Nanobody design against a nuclear transport factor 2 family protein

The site on this Actinomycetota protein, a member of the nuclear transport factor 2 family, poses a problem of mixed chemistry. Its largely helical surface sets hydrophobic side chains among acidic and basic ones, and a binder has to cover the former without stranding the latter away from water. All structures here are predicted, and every binding outcome is computed from their interfaces rather than measured.

Target sequence: MAKEHPNVMIAREGFEAFEKGDMGWMDEHLSDDVVWHVGGNSKWAGAYEGKAKVLDMFVRQTQAMGSSPDVDIHDILGNDEHVVTLGTARATGPDGSSAEWKYVQVFHIKDGKAVEVWGMAENDAAVDPFLDRLPG

Starting nanobody: QVQLQESGGGLVQAGGSLRLSCAASGRTSSISIMAWFRQTPGKEREFVAAIVWDGGIPLYADSVKGRLTISRGNAKNTVSLQMNVLKPDDTAVYYCAAFVEDDGRLSKYWGQGTQVTVSS

Numbering is sequential along each chain and follows no antibody scheme. Residues belong to the nanobody unless marked as the target's. At the start, CDR1 touches target M23 and L55, CDR2 lies along target F58 to Q63, and CDR3 reaches target M23, D27, K51 and A52. Framework F47 rests on target D22 and M23, and D62 makes a backbone hydrogen bond with target K20.

1. I57S/D102R changes a CDR2 isoleucine that lies against target R60 and Q63, and a CDR3 aspartate with no consistent partner. The variant is predicted to bind less strongly than the starting design, which is retained. No reliable pose emerges, so the cost of shrinking one residue cannot be separated from that of reversing the other's charge.

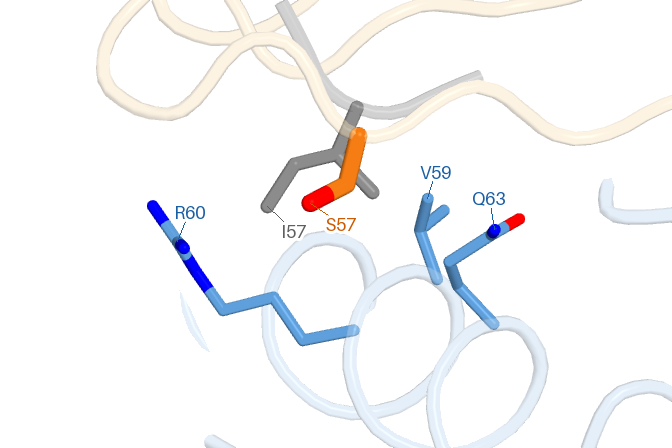
I57S beside target V59, R60 and Q63, with the old side chain in gray, the new one in orange and target residues in blue. Each close-up shows one of several predicted models, with close polar atoms joined by dashes; a bond that most other predictions lack is treated as absent in the text.

2. A50K/L59F enlarges two CDR2 residues: A50 grazes target M23, and L59 sits against target F58, V59 and T62. With these mutations applied, predicted binding is greatly reduced, and they are dropped. The binding geometry is uncertain, but a lysine beside a hydrophobic patch or a rigid ring in the leucine's place could each fit poorly.

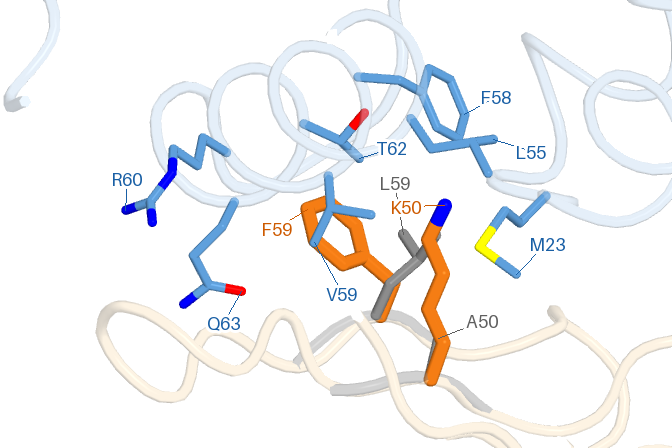
A50K/L59F laid onto the earlier design's pose, near target M23, F58, V59 and T62.

3. D54Q/F99R replaces a CDR2 aspartate that has a salt bridge and a backbone hydrogen bond to target R60, and a CDR3 ring that covers target M23 and D27. When the pair is modeled, the complex is destabilized, and the starting design stands. There is no dependable pose, though losing aromatic cover over the methionine is one possible cause.

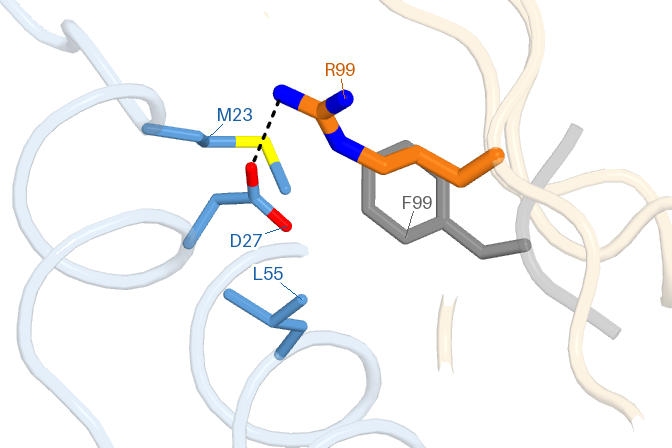
F99R with target M23, D27 and L55.

4. I33L moves the branch point of the CDR1 side chain that contacts target M23 and L55. The variant is expected to bind less strongly than the starting design and is set aside. Its placement is unresolved, but since size and hydrophobicity hardly change, isoleucine's shape probably matters.

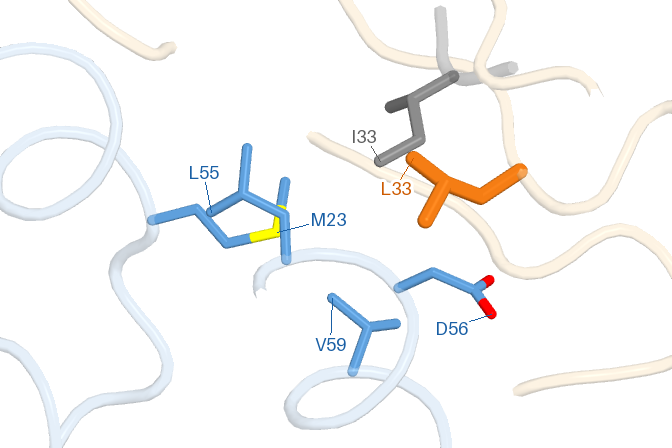
I33L with target M23, L55, D56 and V59.

5. P58T/R105V alters two peripheral residues: P58 in CDR2 brushes target V59 and Q63, and R105 in CDR3 just reaches target D32. With both applied, computed binding is reduced, so neither is kept. The variant has no trustworthy pose, and such light original contacts do not explain the loss.

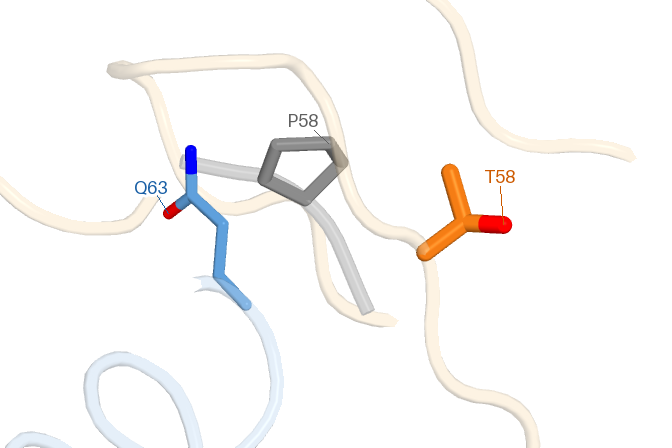
P58T beside target Q63.

6. F99Y/E101D adds a hydroxyl to the ring over target M23 and D27, and shortens a CDR3 acid that skims target A52. The modeled complex is stabilized, and this becomes the best design so far. Y99 keeps the ring's contacts, adds target L55 and hydrogen-bonds to target D27, while D101 settles against target A52. Tyrosine seems suited to this border between hydrophobic and acidic surface, although either mutation could supply the gain.

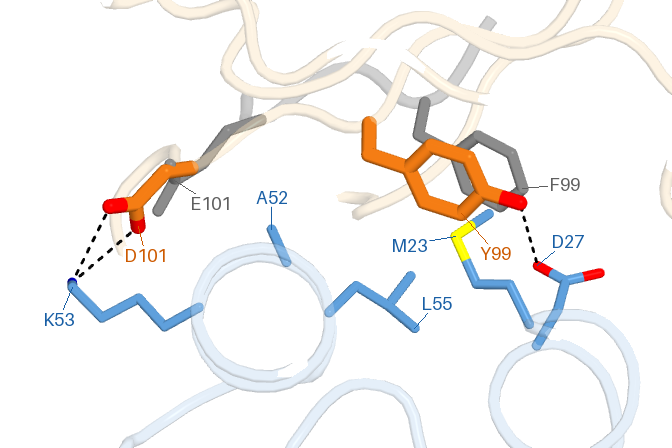
F99Y/E101D with target M23, D27, A52, K53 and L55.

7. V52T swaps a methyl for a hydroxyl in CDR2, where the valine now touches target D56 and V59. The variant is predicted to bind more strongly than the best design so far and replaces it. T52 lies against target V59 and R60, while D54 loses its salt bridge to that arginine. Threonine may preserve valine's shape while better tolerating the charged surroundings.

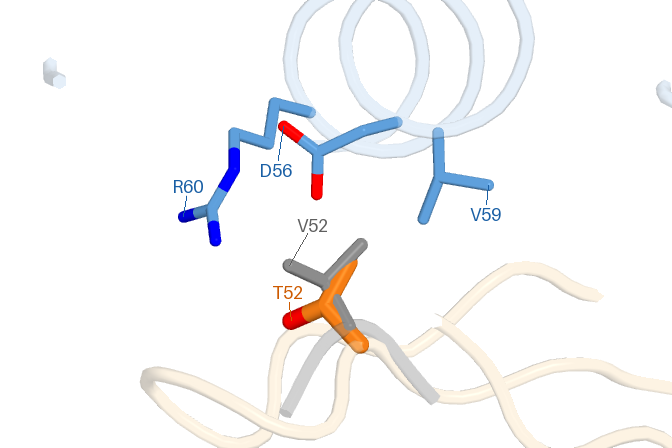
V52T with target D56, V59 and R60.

8. P58A/D101E changes a proline now resting on target Q63, and an aspartate that touches target A52 and now forms a salt bridge with target K53. With this pair applied, predicted binding falls sharply, and it is discarded. E101 keeps the alanine contact but not the salt bridge, A58 only grazes target V59 and Q63, and D62 loses its backbone bond to target K20. The longer acid may misplace its charge, though the proline's share is unknown.

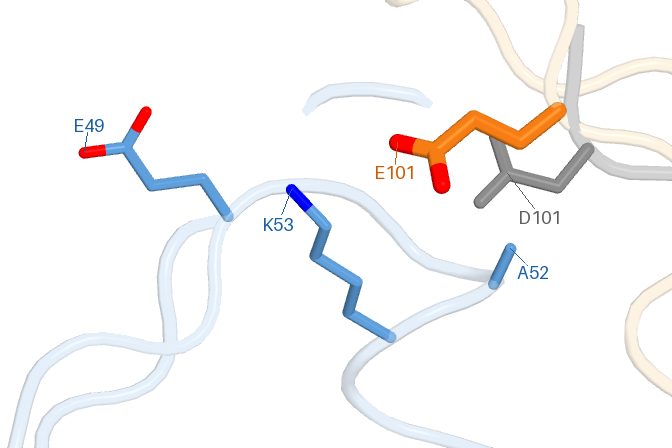
D101E with target E49, A52 and K53.

9. D54L/L59R replaces the aspartate whose backbone bonds to target R60, and the leucine on target F58, V59 and T62. When it is modeled, the complex is strongly destabilized, and the pair is rejected. L54 retains the backbone bond. R59 hydrogen-bonds to target S68 but, of the leucine's partners, keeps only target V59. Contacts from P58 to target Q63 and from Y99 to target M23 disappear, as does the D62 backbone bond. A charge on the hydrophobic patch is the likelier cause, though it is not tested alone.

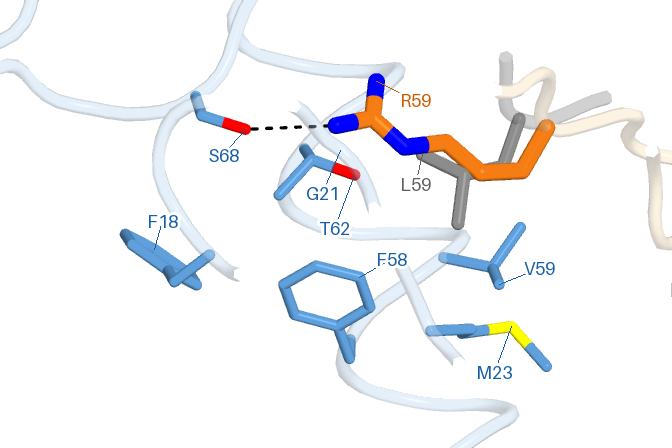
L59R with target M23, F58, V59, T62 and S68.

10. I57T puts a smaller, polar, still branched residue where isoleucine meets target R60 and Q63. The variant is computed to bind far less strongly than the best design so far, so isoleucine stays. T57 touches only target Q63, which suggests that it gives up packing on the arginine without gaining a hydrogen bond in return.

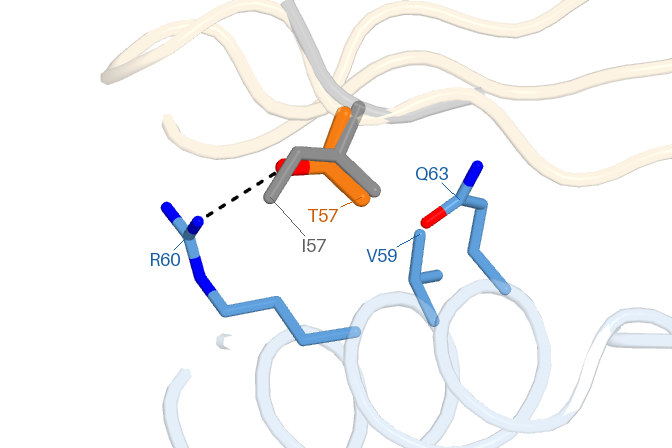
I57T with target V59, R60 and Q63.

11. I33L/D101Y changes the isoleucine on target L55, and the aspartate that touches target A52 and pairs with target K53. With both applied, binding is expected to be reduced, and neither is adopted. L33 reaches target M23 as well as L55, while Y101 lies on target A52 and K53 and hydrogen-bonds to the backbone of target E49. These contacts apparently cannot offset the lost salt bridge, the leucine already disfavored in trial 4, or both.

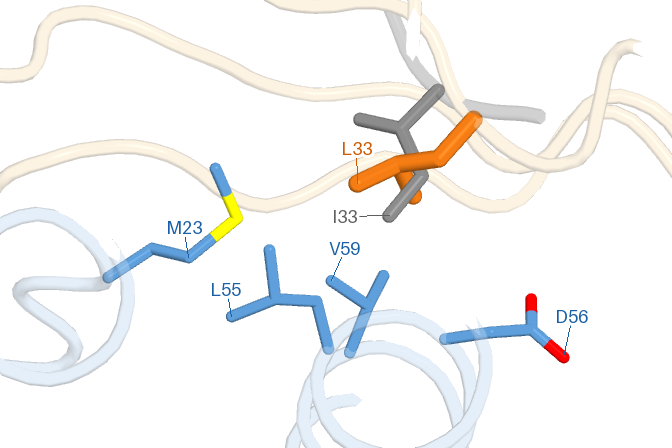
I33L among target M23, L55, D56 and V59.

12. S32M/W53M replaces a CDR1 serine in light contact with target A52 and D56, and a CDR2 tryptophan with no lasting contact. The complex is stabilized in the model, and both mutations are carried forward. M32 extends across target A52, K53 and D56, while M53 remains unengaged. I33 gains target D56 and framework F37 gains target M23 and D27, although P58 slips from target Q63, D101 leaves target A52 and the D62 backbone bond opens. The reach of M32 is a plausible cause, but removing the tryptophan may also contribute.

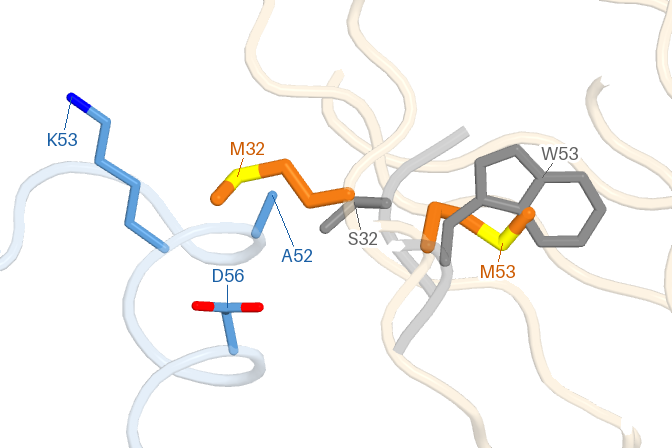
S32M/W53M with target A52, K53 and D56.

13. K108Y replaces a CDR3 lysine that forms a salt bridge with target D27 but also sits near the like charge of target K51. The variant is predicted to bind much less strongly than the best design so far, and lysine is retained. Y108 only skims target D27, D32 and K51. The lost ion pair probably outweighs any relief from repulsion, even though D54 regains its salt bridge to target R60.

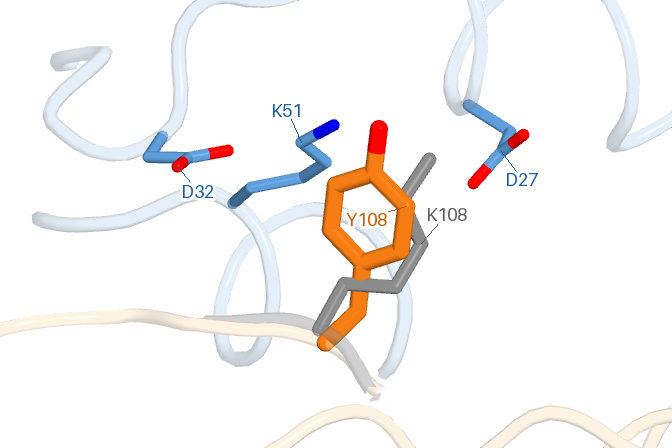
K108Y with target D27, D32 and K51.

14. I57S/P58A changes adjacent residues, the isoleucine on target R60 and Q63 and the proline now only brushing target V59 and Q63. With the pair applied, predicted binding is enhanced, giving a new best design so far. S57 contacts target V59, R60 and Q63, and both S57 and the A58 backbone hydrogen-bond to that glutamine. The D62 backbone bond returns and R105 meets target D32 and D33, while F37 loses its contacts and Y99 loses one with target A52. Each mutation appeared earlier in a losing pair, so context seems important: together they may let the loop settle closer to the helix.

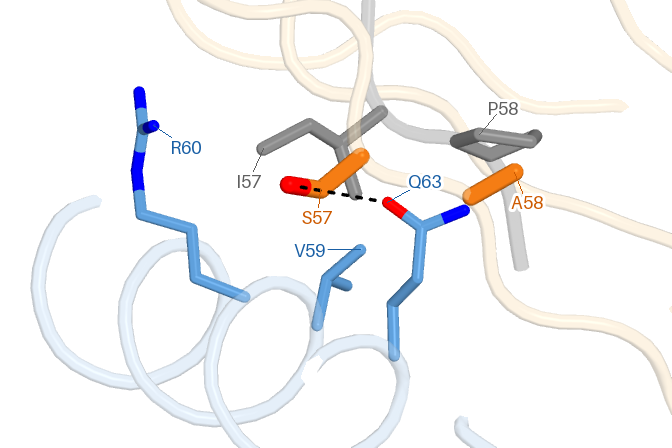
I57S/P58A with target V59, R60 and Q63.

15. S57D puts an acid in place of the serine that touches target V59 and R60 and hydrogen-bonds to target Q63. When it is modeled, the complex is destabilized, so serine stays. D57 forms a salt bridge with target R60 but loses the hydrogen bond and the valine contact. F37 and Y99 recover the contacts lost in trial 14, while R105 parts from target D32 and D33. The new ion pair may shift the nanobody at the expense of more useful interactions.

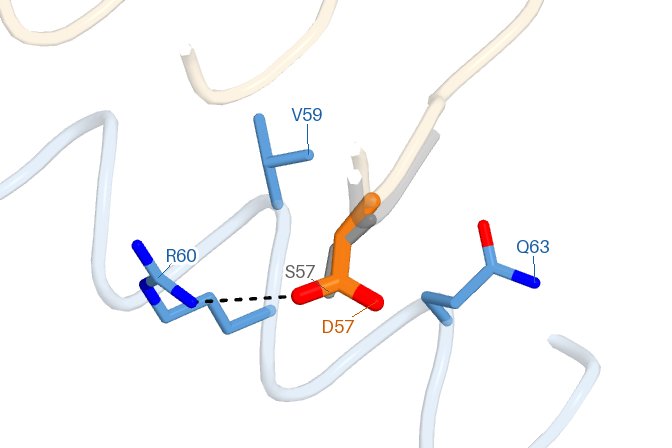
S57D with target V59, R60 and Q63.

16. S57D/L59F combines the same serine replacement with a ring in place of the leucine, which now contacts target G21, M23, F58, V59 and T62. The variant is expected to bind far less strongly than the best design so far and is dropped. No pose is reliable, but the loss is larger than with S57D alone, which suggests, in line with trial 2, that phenylalanine fits this patch poorly.

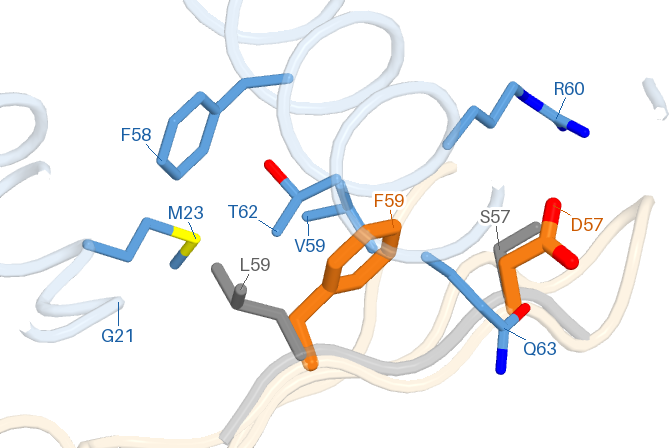
S57D/L59F laid onto the earlier design's pose, near target G21, M23, F58, V59, R60, T62 and Q63.

17. R105S shortens the arginine that lies against target D32 and forms a salt bridge with target D33. With it applied, computed binding is roughly maintained, and the design keeps arginine. S105 still touches target D33. The salt bridge seems to add little, perhaps because water competes for it at the edge of the interface.

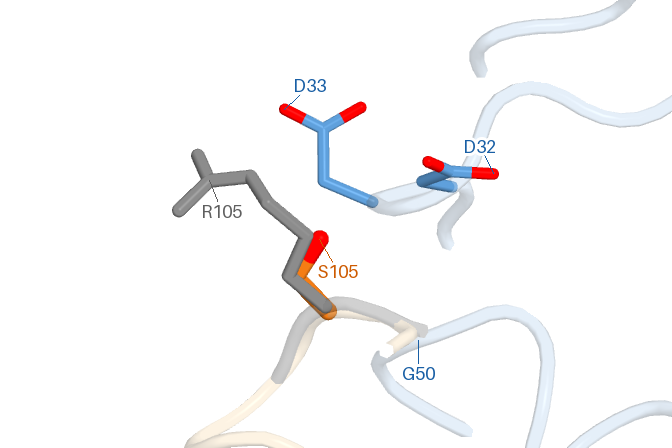
R105S with target D32, D33 and G50.

18. T52G/K108N removes the side chain on target V59 and R60, and neutralizes the lysine paired with target D27. The modeled complex is severely destabilized, and neither mutation is kept. With no dependable pose, lost packing, a more flexible CDR2 and the missing salt bridge all remain possible reasons.

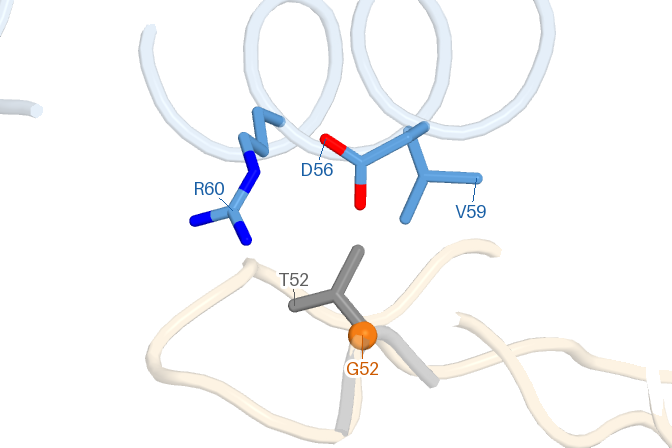
T52G laid onto the earlier design's pose, near target D56, V59 and R60.

The best design overall comes from trial 14 and carries S32M/V52T/W53M/I57S/P58A/F99Y/E101D. It is predicted to bind far more strongly than the starting nanobody, and its interface is modeled with confidence.

Final sequence: QVQLQESGGGLVQAGGSLRLSCAASGRTSSIMIMAWFRQTPGKEREFVAAITMDGGSALYADSVKGRLTISRGNAKNTVSLQMNVLKPDDTAVYYCAAYVDDDGRLSKYWGQGTQVTVSS

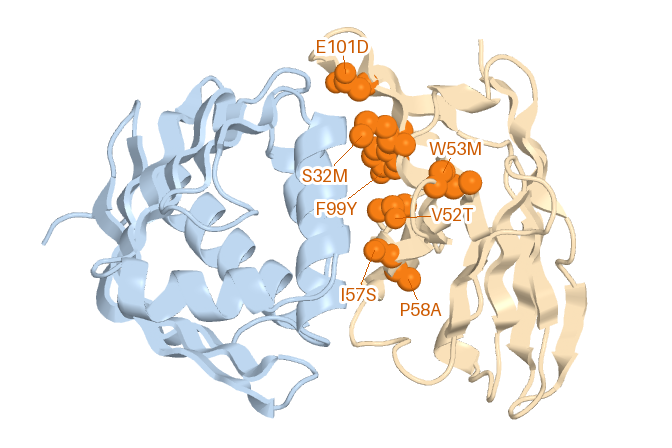
The whole final complex, with the target in pale blue, the nanobody in pale orange and the side chains that differ from the start as orange spheres.

The predictions favor a binder that covers target M23, L55, F58 and V59 with closely fitted hydrophobic side chains: isoleucine at 33 and leucine at 59, supported by F47 and a small residue at 50. Around this center they favor threonine at 52 against target V59 and R60, and lysine at 108 opposite target D27, both backed by single mutations. Other preferences come from paired changes and are harder to apportion. These are tyrosine at 99 bonding to target D27, aspartate at 101 facing target K53, methionine at 32 across target A52, K53 and D56, and serine at 57 with alanine at 58 bonding to target Q63. Position 105 appears to tolerate a small polar residue.

The predictions argue against leucine at 33, threonine or aspartate at 57 and removing the charge at 108. With less certainty, they also disfavor a ring or a charge at 59, lysine at 50, arginine at 99 and larger residues at 101. Salt bridges are not equally valuable in these models: the one to target D27, and probably the one to target K53, deserve protection, while those to target R60 and D33 appear dispensable.